Client: The target is an amino acid thiolation domain containing protein from Actinomycetes: MPEEGHHATDAGGSGAADRTAADRTAAEQVIGQIWEELLAIDPPERDSRFFAVGGDSITCVRFVALACRRGVRITLRDVLVDDRLHAIAERAGHTADLP
The starting nanobody is: EVQLVESGGGLVQPGGSLRLSCAASRFILSDYIVYWVRQAPGKGLEWVSEIDAKTGATKYPDSVKGRFTISRDNAKNTLYLQMNSLRPEDTAVYYCAAIYIDPSSSSPDDVPAYRGQGTLVTVSS

The predicted pose of the binder on its target:
Amino acid sequence: MPEEGHHATDAGGSGAADRTAADRTAAEQVIGQIWEELLAIDPPERDSRFFAVGGDSITCVRFVALACRRGVRITLRDVLVDDRLHAIAERAGHTADLP
Amino acid sequence: EVQLVESGGGLVQPGGSLRLSCAASRFILSDYIVYWVRQAPGKGLEWVSEIDAKTGATKYPDSVKGRFTISRDNAKNTLYLQMNSLRPEDTAVYYCAAIYIDPSSSSPDDVPAYRGQGTLVTVSS
């Protein structure tokens, strides 16, 4: 009798992976709200670019400060290397967690 | 009133050097992450250096690494950008920016972020 050795082991979603994705979604919502406030625009898309939707060097500096005050820890570098909304949010988690 | 004032820009030949200064008044730079950014004519902003003014930790993009050096003089509340081996593509208006991001500070609400008016660097033969 063969053993039942069929295992599609998805080491199925660890809670850590789900929490990390949820944290990035929350950061995207905070960033989007800041862009609406600072730039007086409609809600941005995930791949909206800060400088394409009306951002400039002054509002960029204010954006970073407001994000930090609201718990989304980003630096000016995080925005300037890739100003897409989701990319900025993704860097917030990496910058805070890496030694 | 609070100010960041950049100075030291000018016209220089390729291969030359300039030292930019960023003087802060009415706030203490050591509580901030401080950046030099630049904007070439018709281009977007580019990050060119960063210093955590408290720790002294520095970072540079590959485009300027080895040529530019950010430093600080906390006694003068001033930051510097030493730019060596300048190239025509370094032509830009250079701004310093200071952003308060330290959550352990006792005064997080007073002074969130500043940017100066900029200083022009032109690298041309």
């Amino acid at each position: 009798m063969p053993e039942e050795g069929h295992h599609a082991t998805d080491a199925g979603g660890s809670g850590a992976a789900d929490r990390t994705a949820a944290d990035r979604t929350a950061a995207e919502q905070v960033i989007g709200q800041i862009w609406e406030e600072l730039l007086a625009i409609d809600p941005p898309e995930r791949d909206s670019r800060f400088f394409a939707v009306g951002g400039d060097s002054i509002t960029c500096v204010r954006f970073v400060a407001l994000a930090c005050r609201r718990g989304v820890r980003i630096t000016l570098r995080d925005v300037l290397v890739d100003d897409r909304l989701h990319a900025i949010a993704e860097r917030a988690g990496h910058t805070a967690d890496l030694p | 009133e609070v100010q960041l004032v950049e100075s030291g820009g000018g016209l220089v030949q390729p291969g030359g050097s300039l030292r930019l200064s960023c003087a802060a008044s009415r706030f203490i730079l050591s509580d901030y992450i401080v950046y030099w950014v630049r904007q070439a004519p018709g281009k977007g902003l580019e990050w060119v250096s960063e210093i955590d003014a408290k720790t002294g930790a520095t970072k540079y993009p590959d485009s300027v690494k080895g040529r530019f050096t950010i430093s600080r003089d906390n006694a003068k509340n001033t930051l510097y950008l030493q730019m060596n081996s300048l190239r025509p593509e370094d032509t830009a208006v250079y701004y310093c920016a200071a952003i308060y991001i330290d959550p352990s500070s006792s005064s997080p609400d007073d002074v969130p972020a500043y940017r100066g008016q900029g200083t022009l660097v032109t690298v041309s033969s």

Consultant: All structures and changes in binding here are a model's predictions, not measurements.

Client: Numbering each chain sequentially, what does Ile99Leu/Ile101Trp/Ala113Val/Tyr114Leu do in the binder's CDR3?

Consultant: It ranks worse than the start, which remains the parent. Originally, Ile99 lies against target Val61, Val64 and Ala65, Ile101 against Cys68, and Ala113 against Val61. The variant cannot be placed reliably, so a poorer fit to this hydrophobic patch is only an inference.

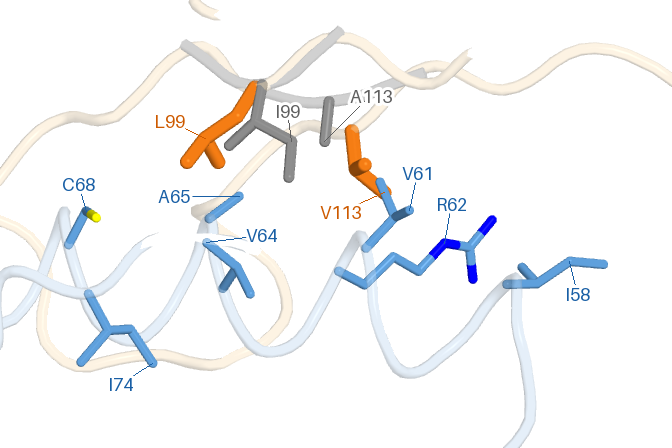
Ile99Leu/Ala113Val overlaid on the parent's pose near target Val61 and Val64, with old side chains gray, new ones orange and target residues blue. Dashes in these pictures mark polar contacts in a single prediction; the text counts only contacts that most of the models share.

Client: What about Tyr100Asp/Ile101Leu?

Consultant: This ranks better and becomes the parent. Leu101 keeps the packing on target Cys68, while Asp100 grazes target Ala65 and Arg69, where tyrosine had no steady contact. An acid may suit that arginine, but neither edit is isolated.

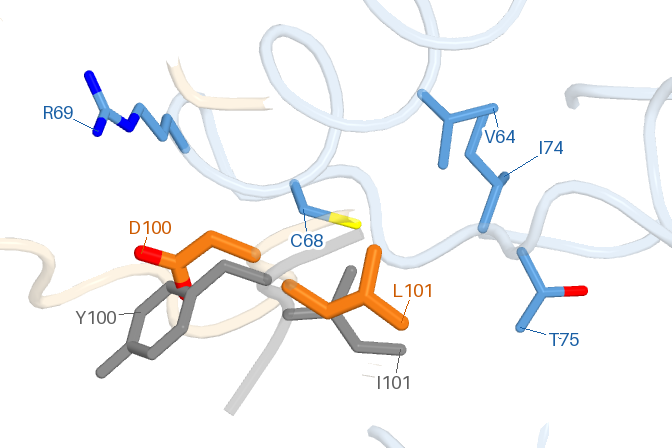
Tyr100Asp/Ile101Leu beside target Cys68 and Arg69.

Client: And Glu50Lys/Pro103Tyr?

Consultant: It ranks far worse, with no dependable pose. In CDR2, Glu50 forms a salt bridge with target Arg77, so lysine probably replaces attraction with repulsion. The larger side chain at CDR3 position 103 may also contribute.

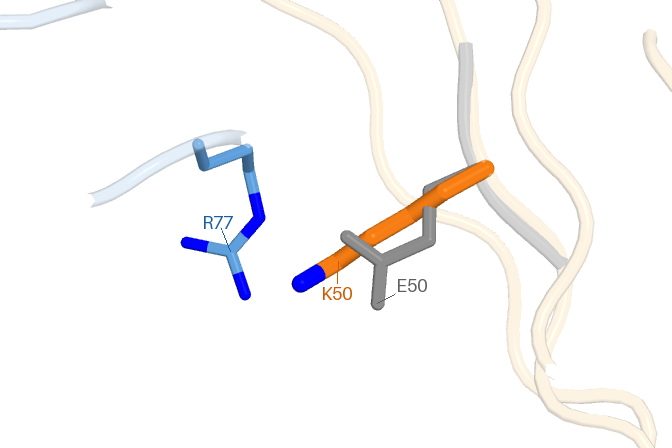
Glu50Lys overlaid on the parent's pose beside target Arg77.

Client: How does Ala53Gly/Ser105Gly/Pro112Lys fare?

Consultant: It ranks better and is carried forward. CDR2 position 53 stays off the interface, while CDR3 loses Ser105's light touch on target Arg69 and Pro112's packing on target Ala65. These contacts don't explain the gain.

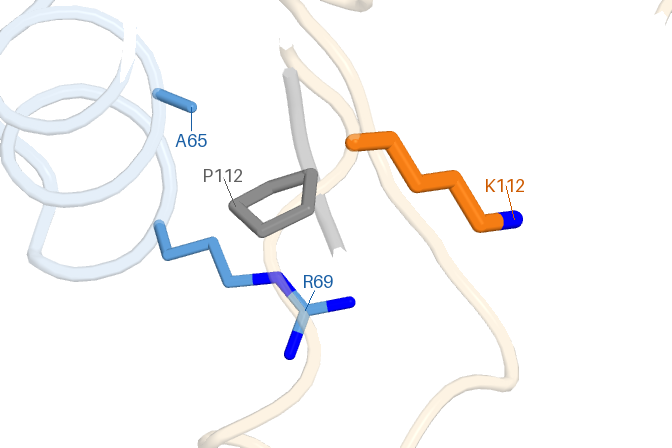
Pro112Lys with target Ala65 and Arg69.

Client: What happens with Val111Lys/Tyr114Ile?

Consultant: The variant ranks far worse, and its placement is uncertain. In the parent's CDR3, Val111 rests on target Arg62 and Leu66, while Tyr114 only skims Val61. Lysine may sacrifice nonpolar packing and bring positive charge too near the arginine.

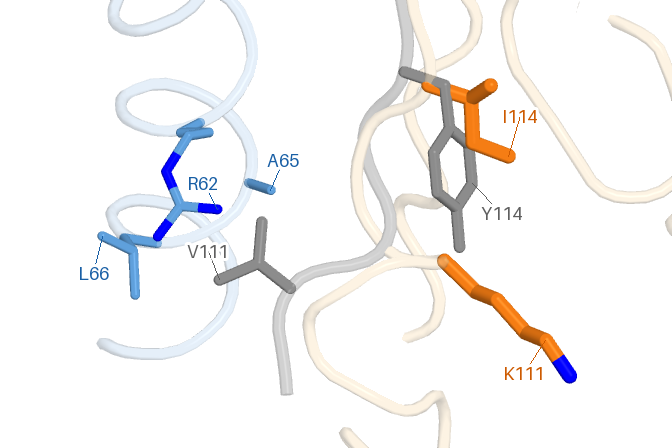
Val111Lys/Tyr114Ile overlaid on the parent's pose near target Arg62 and Leu66.

Client: And Ser30Arg/Tyr32Phe/Ala57Asp/Ser106Pro?

Consultant: It ranks better, giving a new parent. The three CDR1 and CDR2 positions make no steady contact before or after, and Pro106 brushes target Arg69 as serine did. Binder Val111 gains packing on Arg69, perhaps because the loop settles differently.

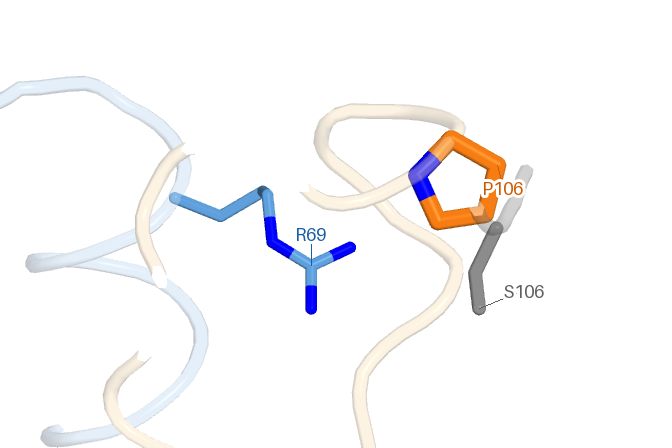
Ser106Pro beside target Arg69.

Client: What does Asp110Gln/Val111Met do?

Consultant: It ranks far worse. In the parent, Asp110 makes a backbone hydrogen bond to target Arg69, and Val111 nestles against target Ala65, Leu66 and Arg69. Neither replacement holds a steady contact, suggesting that this stretch of CDR3 lifts off the helix.

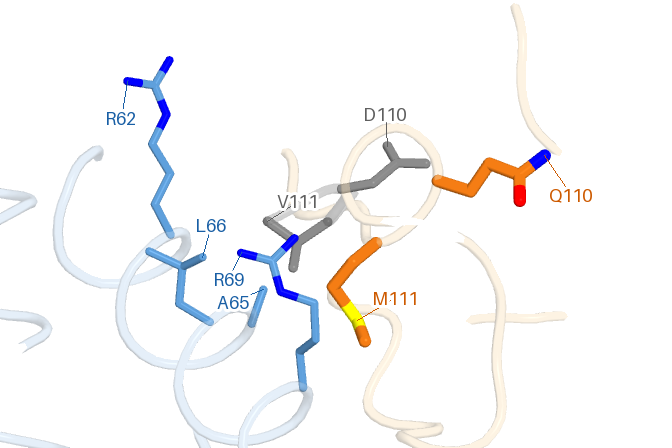
Asp110Gln/Val111Met with target Ala65, Leu66 and Arg69.

Client: How about Gly105Tyr/Asp110Leu?

Consultant: This ranks far worse too. Tyr105 grazes target Arg69 as glycine did, and Leu110 retains the backbone bond, but binder Val111 loses its packing on that arginine. Losing glycine's flexibility or aspartate's negative charge could be responsible.

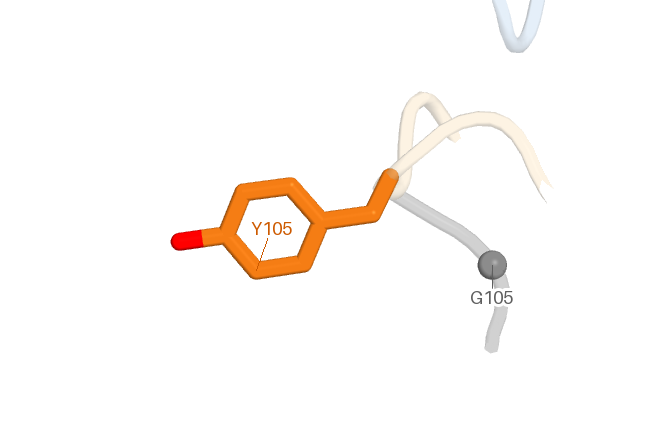
Gly105Tyr, with the parent overlaid on the variant's pose.

Client: And Asp110Ser/Ala113Val?

Consultant: It ranks far worse and has no trustworthy pose. Binder Ala113 fits against target Val61 and Arg62, where a branched side chain may lack room. The acid at 110 is also gone, so the cause is ambiguous.

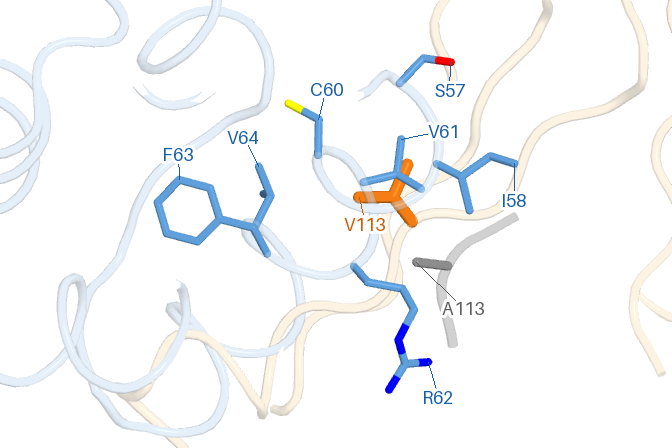
Ala113Val overlaid on the parent's pose near target Val61 and Arg62.

Client: What comes of Asp102Thr/Asp110Gly/Val111Tyr?

Consultant: The variant ranks worse. Gly110 preserves the backbone bond, Tyr111 adds target Arg62 to valine's contacts, and Thr102 newly brushes target Cys68 and Arg69. Removing two acids near an arginine-rich helix may outweigh the extra packing.

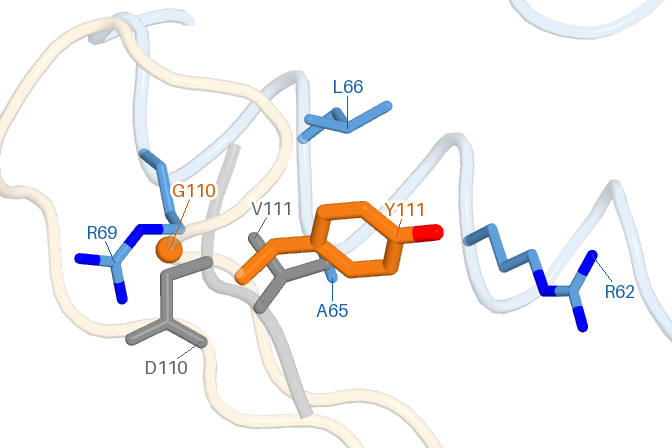
Asp110Gly/Val111Tyr with target Arg62, Leu66 and Arg69.

Client: And Arg30Lys/Pro103Gly?

Consultant: It ranks worse. CDR1 position 30 stays positive and off the interface, while position 103 loses a faint contact with target Arg69. Exchanging rigid proline for glycine might loosen CDR3.

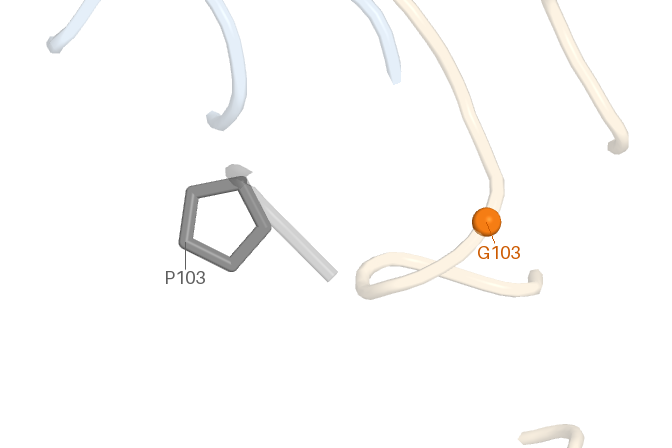
Pro103Gly, with the parent overlaid on the variant's pose.

Client: How does Tyr35Leu/Ile99Val/Val111Trp compare?

Consultant: It ranks far worse, without a reliable placement. Tyr35 in CDR1 packs against target Leu76 and hydrogen-bonds to its backbone, a bond leucine's side chain cannot make. Valine shortens the hydrophobic side chain at 99, and tryptophan greatly enlarges 111. Any of these could spoil the fit.

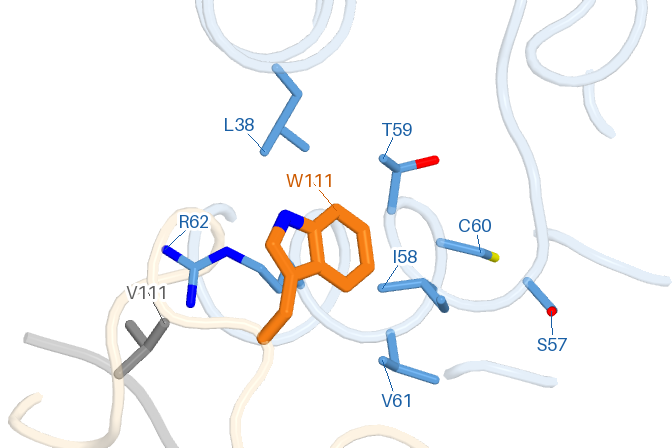
Val111Trp overlaid on the parent's pose near target Ile58, Val61 and Arg62.

Client: What about Leu101Phe/Pro103Asp?

Consultant: This ranks worse. Phe101 keeps leucine's contact with target Cys68 and adds Val64, while Asp103 skims target Arg69 as proline did. The contacts don't account for the drop, though losing proline could again affect loop shape.

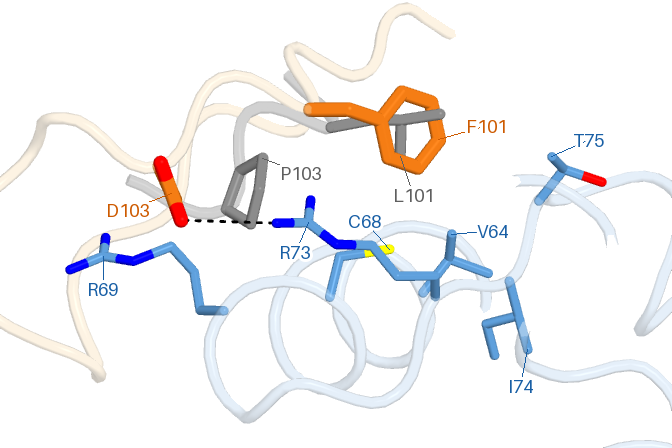
Leu101Phe/Pro103Asp with target Val64, Cys68 and Arg69.

Client: And Asp100Met/Gly105Tyr/Ala113Met?

Consultant: It ranks far worse, leaving the pose unresolved. Met113 may crowd target Val61 and Arg62, where alanine fits. The binder also gives up an acid near target Ala65 and a glycine near Arg69, so no single edit can be blamed.

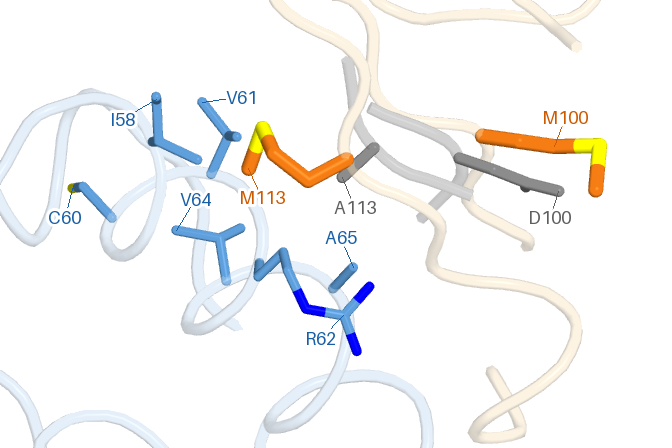
Asp100Met/Ala113Met overlaid on the parent's pose near target Val61, Arg62 and Ala65.

Client: What does Ala97Met/Ser107Asp/Val111Tyr/Lys112Phe do?

Consultant: It ranks worse. Met97 packs against target Ser57 and Val61, beyond alanine's light touch, while position 112 still just grazes target Ala65. However, position 107 loses its backbone hydrogen bond to target Arg69, position 111 loses its packing, and binder Trp47 leaves target Leu80. Those losses plausibly outweigh the gain.

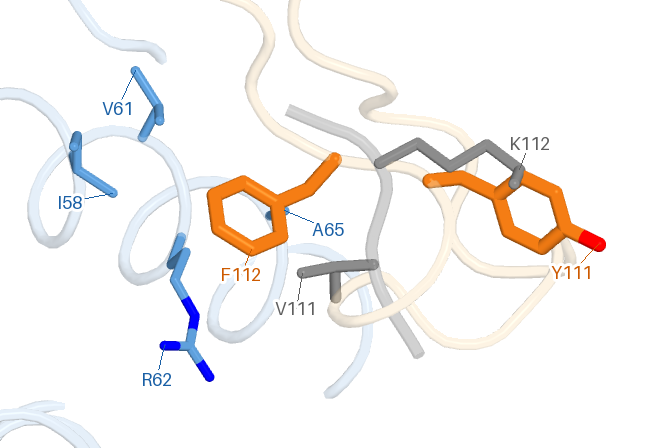
Val111Tyr/Lys112Phe near target Arg62 and Ala65, with the parent overlaid on the variant's pose.

Client: How about Ile33Gln/Val34Leu?

Consultant: It ranks better and takes over as parent. Neither CDR1 position steadily contacts the target before or after, so any effect is presumably indirect, perhaps through the positioning of neighboring Tyr35.

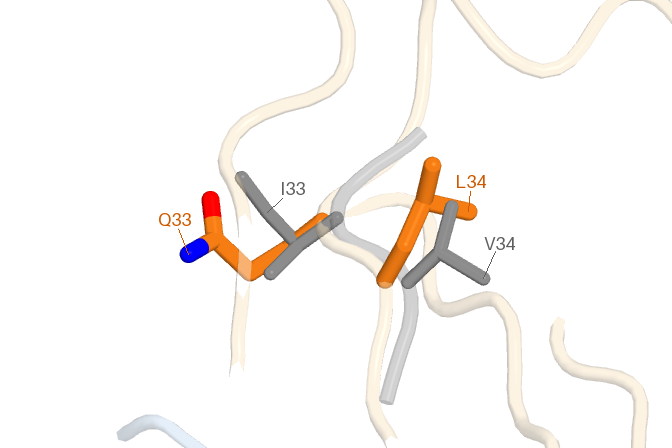
Ile33Gln/Val34Leu in the binder, with no target residue close enough to draw.

Client: And Pro103Lys/Ser104Trp?

Consultant: That ranks far worse. Lys103 brushes target Cys68 and Arg69 as proline did, and Trp104 gains a backbone hydrogen bond to Arg69, which serine only grazed. Positive charge near arginine, lost rigidity or tryptophan's bulk may cost more than the bond provides.

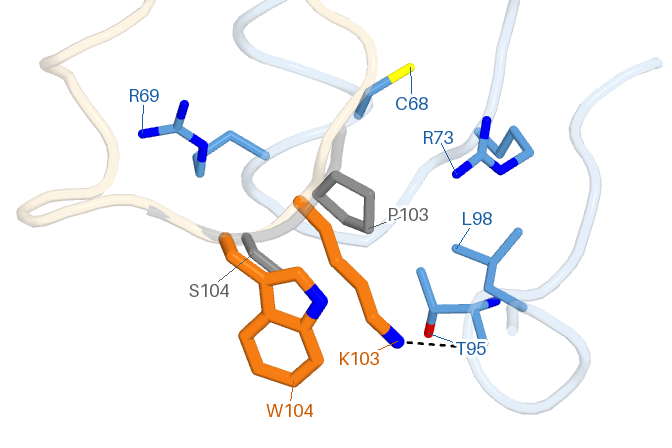
Pro103Lys/Ser104Trp with target Cys68, Arg69 and Arg73.

Client: Which design ranks best overall?

Consultant: The parent established by Ile33Gln/Val34Leu: EVQLVESGGGLVQPGGSLRLSCAASRFILRDFQLYWVRQAPGKGLEWVSEIDGKTGDTKYPDSVKGRFTISRDNAKNTLYLQMNSLRPEDTAVYYCAAIDLDPSGPSPDDVKAYRGQGTLVTVSS

It also carries Ser30Arg/Tyr32Phe/Ala53Gly/Ala57Asp/Tyr100Asp/Ile101Leu/Ser105Gly/Ser106Pro/Pro112Lys. It ranks far better than the start, with moderate confidence in its predicted interface.

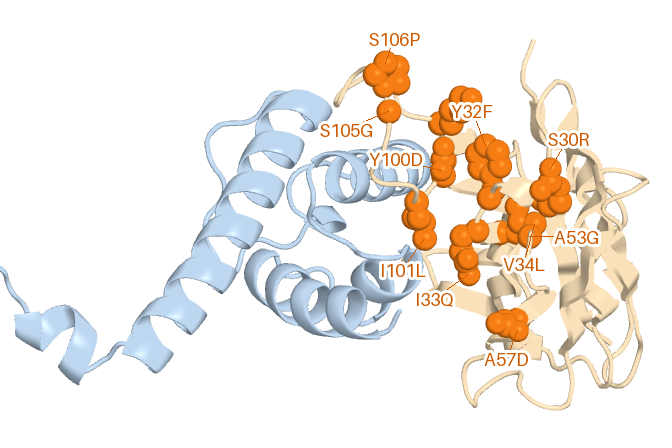
The final complex, with the target pale blue, the binder pale orange and side chains that differ from the start as orange spheres.

Client: What does this target want from a binder?

Consultant: The predictions favor modest aliphatic side chains in CDR3: Ile99 against target Val61, Val64, Ala65 and Leu76, Leu101 against Cys68, Val111 against Ala65, Leu66 and Arg69, and a small Ala113 against Val61.

Around these, they favor keeping the binder's aromatic Tyr35 bonded to the backbone of target Leu76. In the framework, hydrophobic Leu45 and Trp47 cover target Leu80, while Arg115 hydrogen-bonds to target Ser57. Acids complement the target's arginines, with binder Glu50 pairing with Arg77 and binder Asp109 with Arg70, while binder Ser107 makes a backbone bond to Arg69.

They disfavor lysine at binder positions 50, 103 or 111, aromatics at 101 or 105, extra bulk at 111 or 113, and replacing Pro103 or Asp110. Since all these edits come in combinations, each warning is a pattern rather than an isolated effect.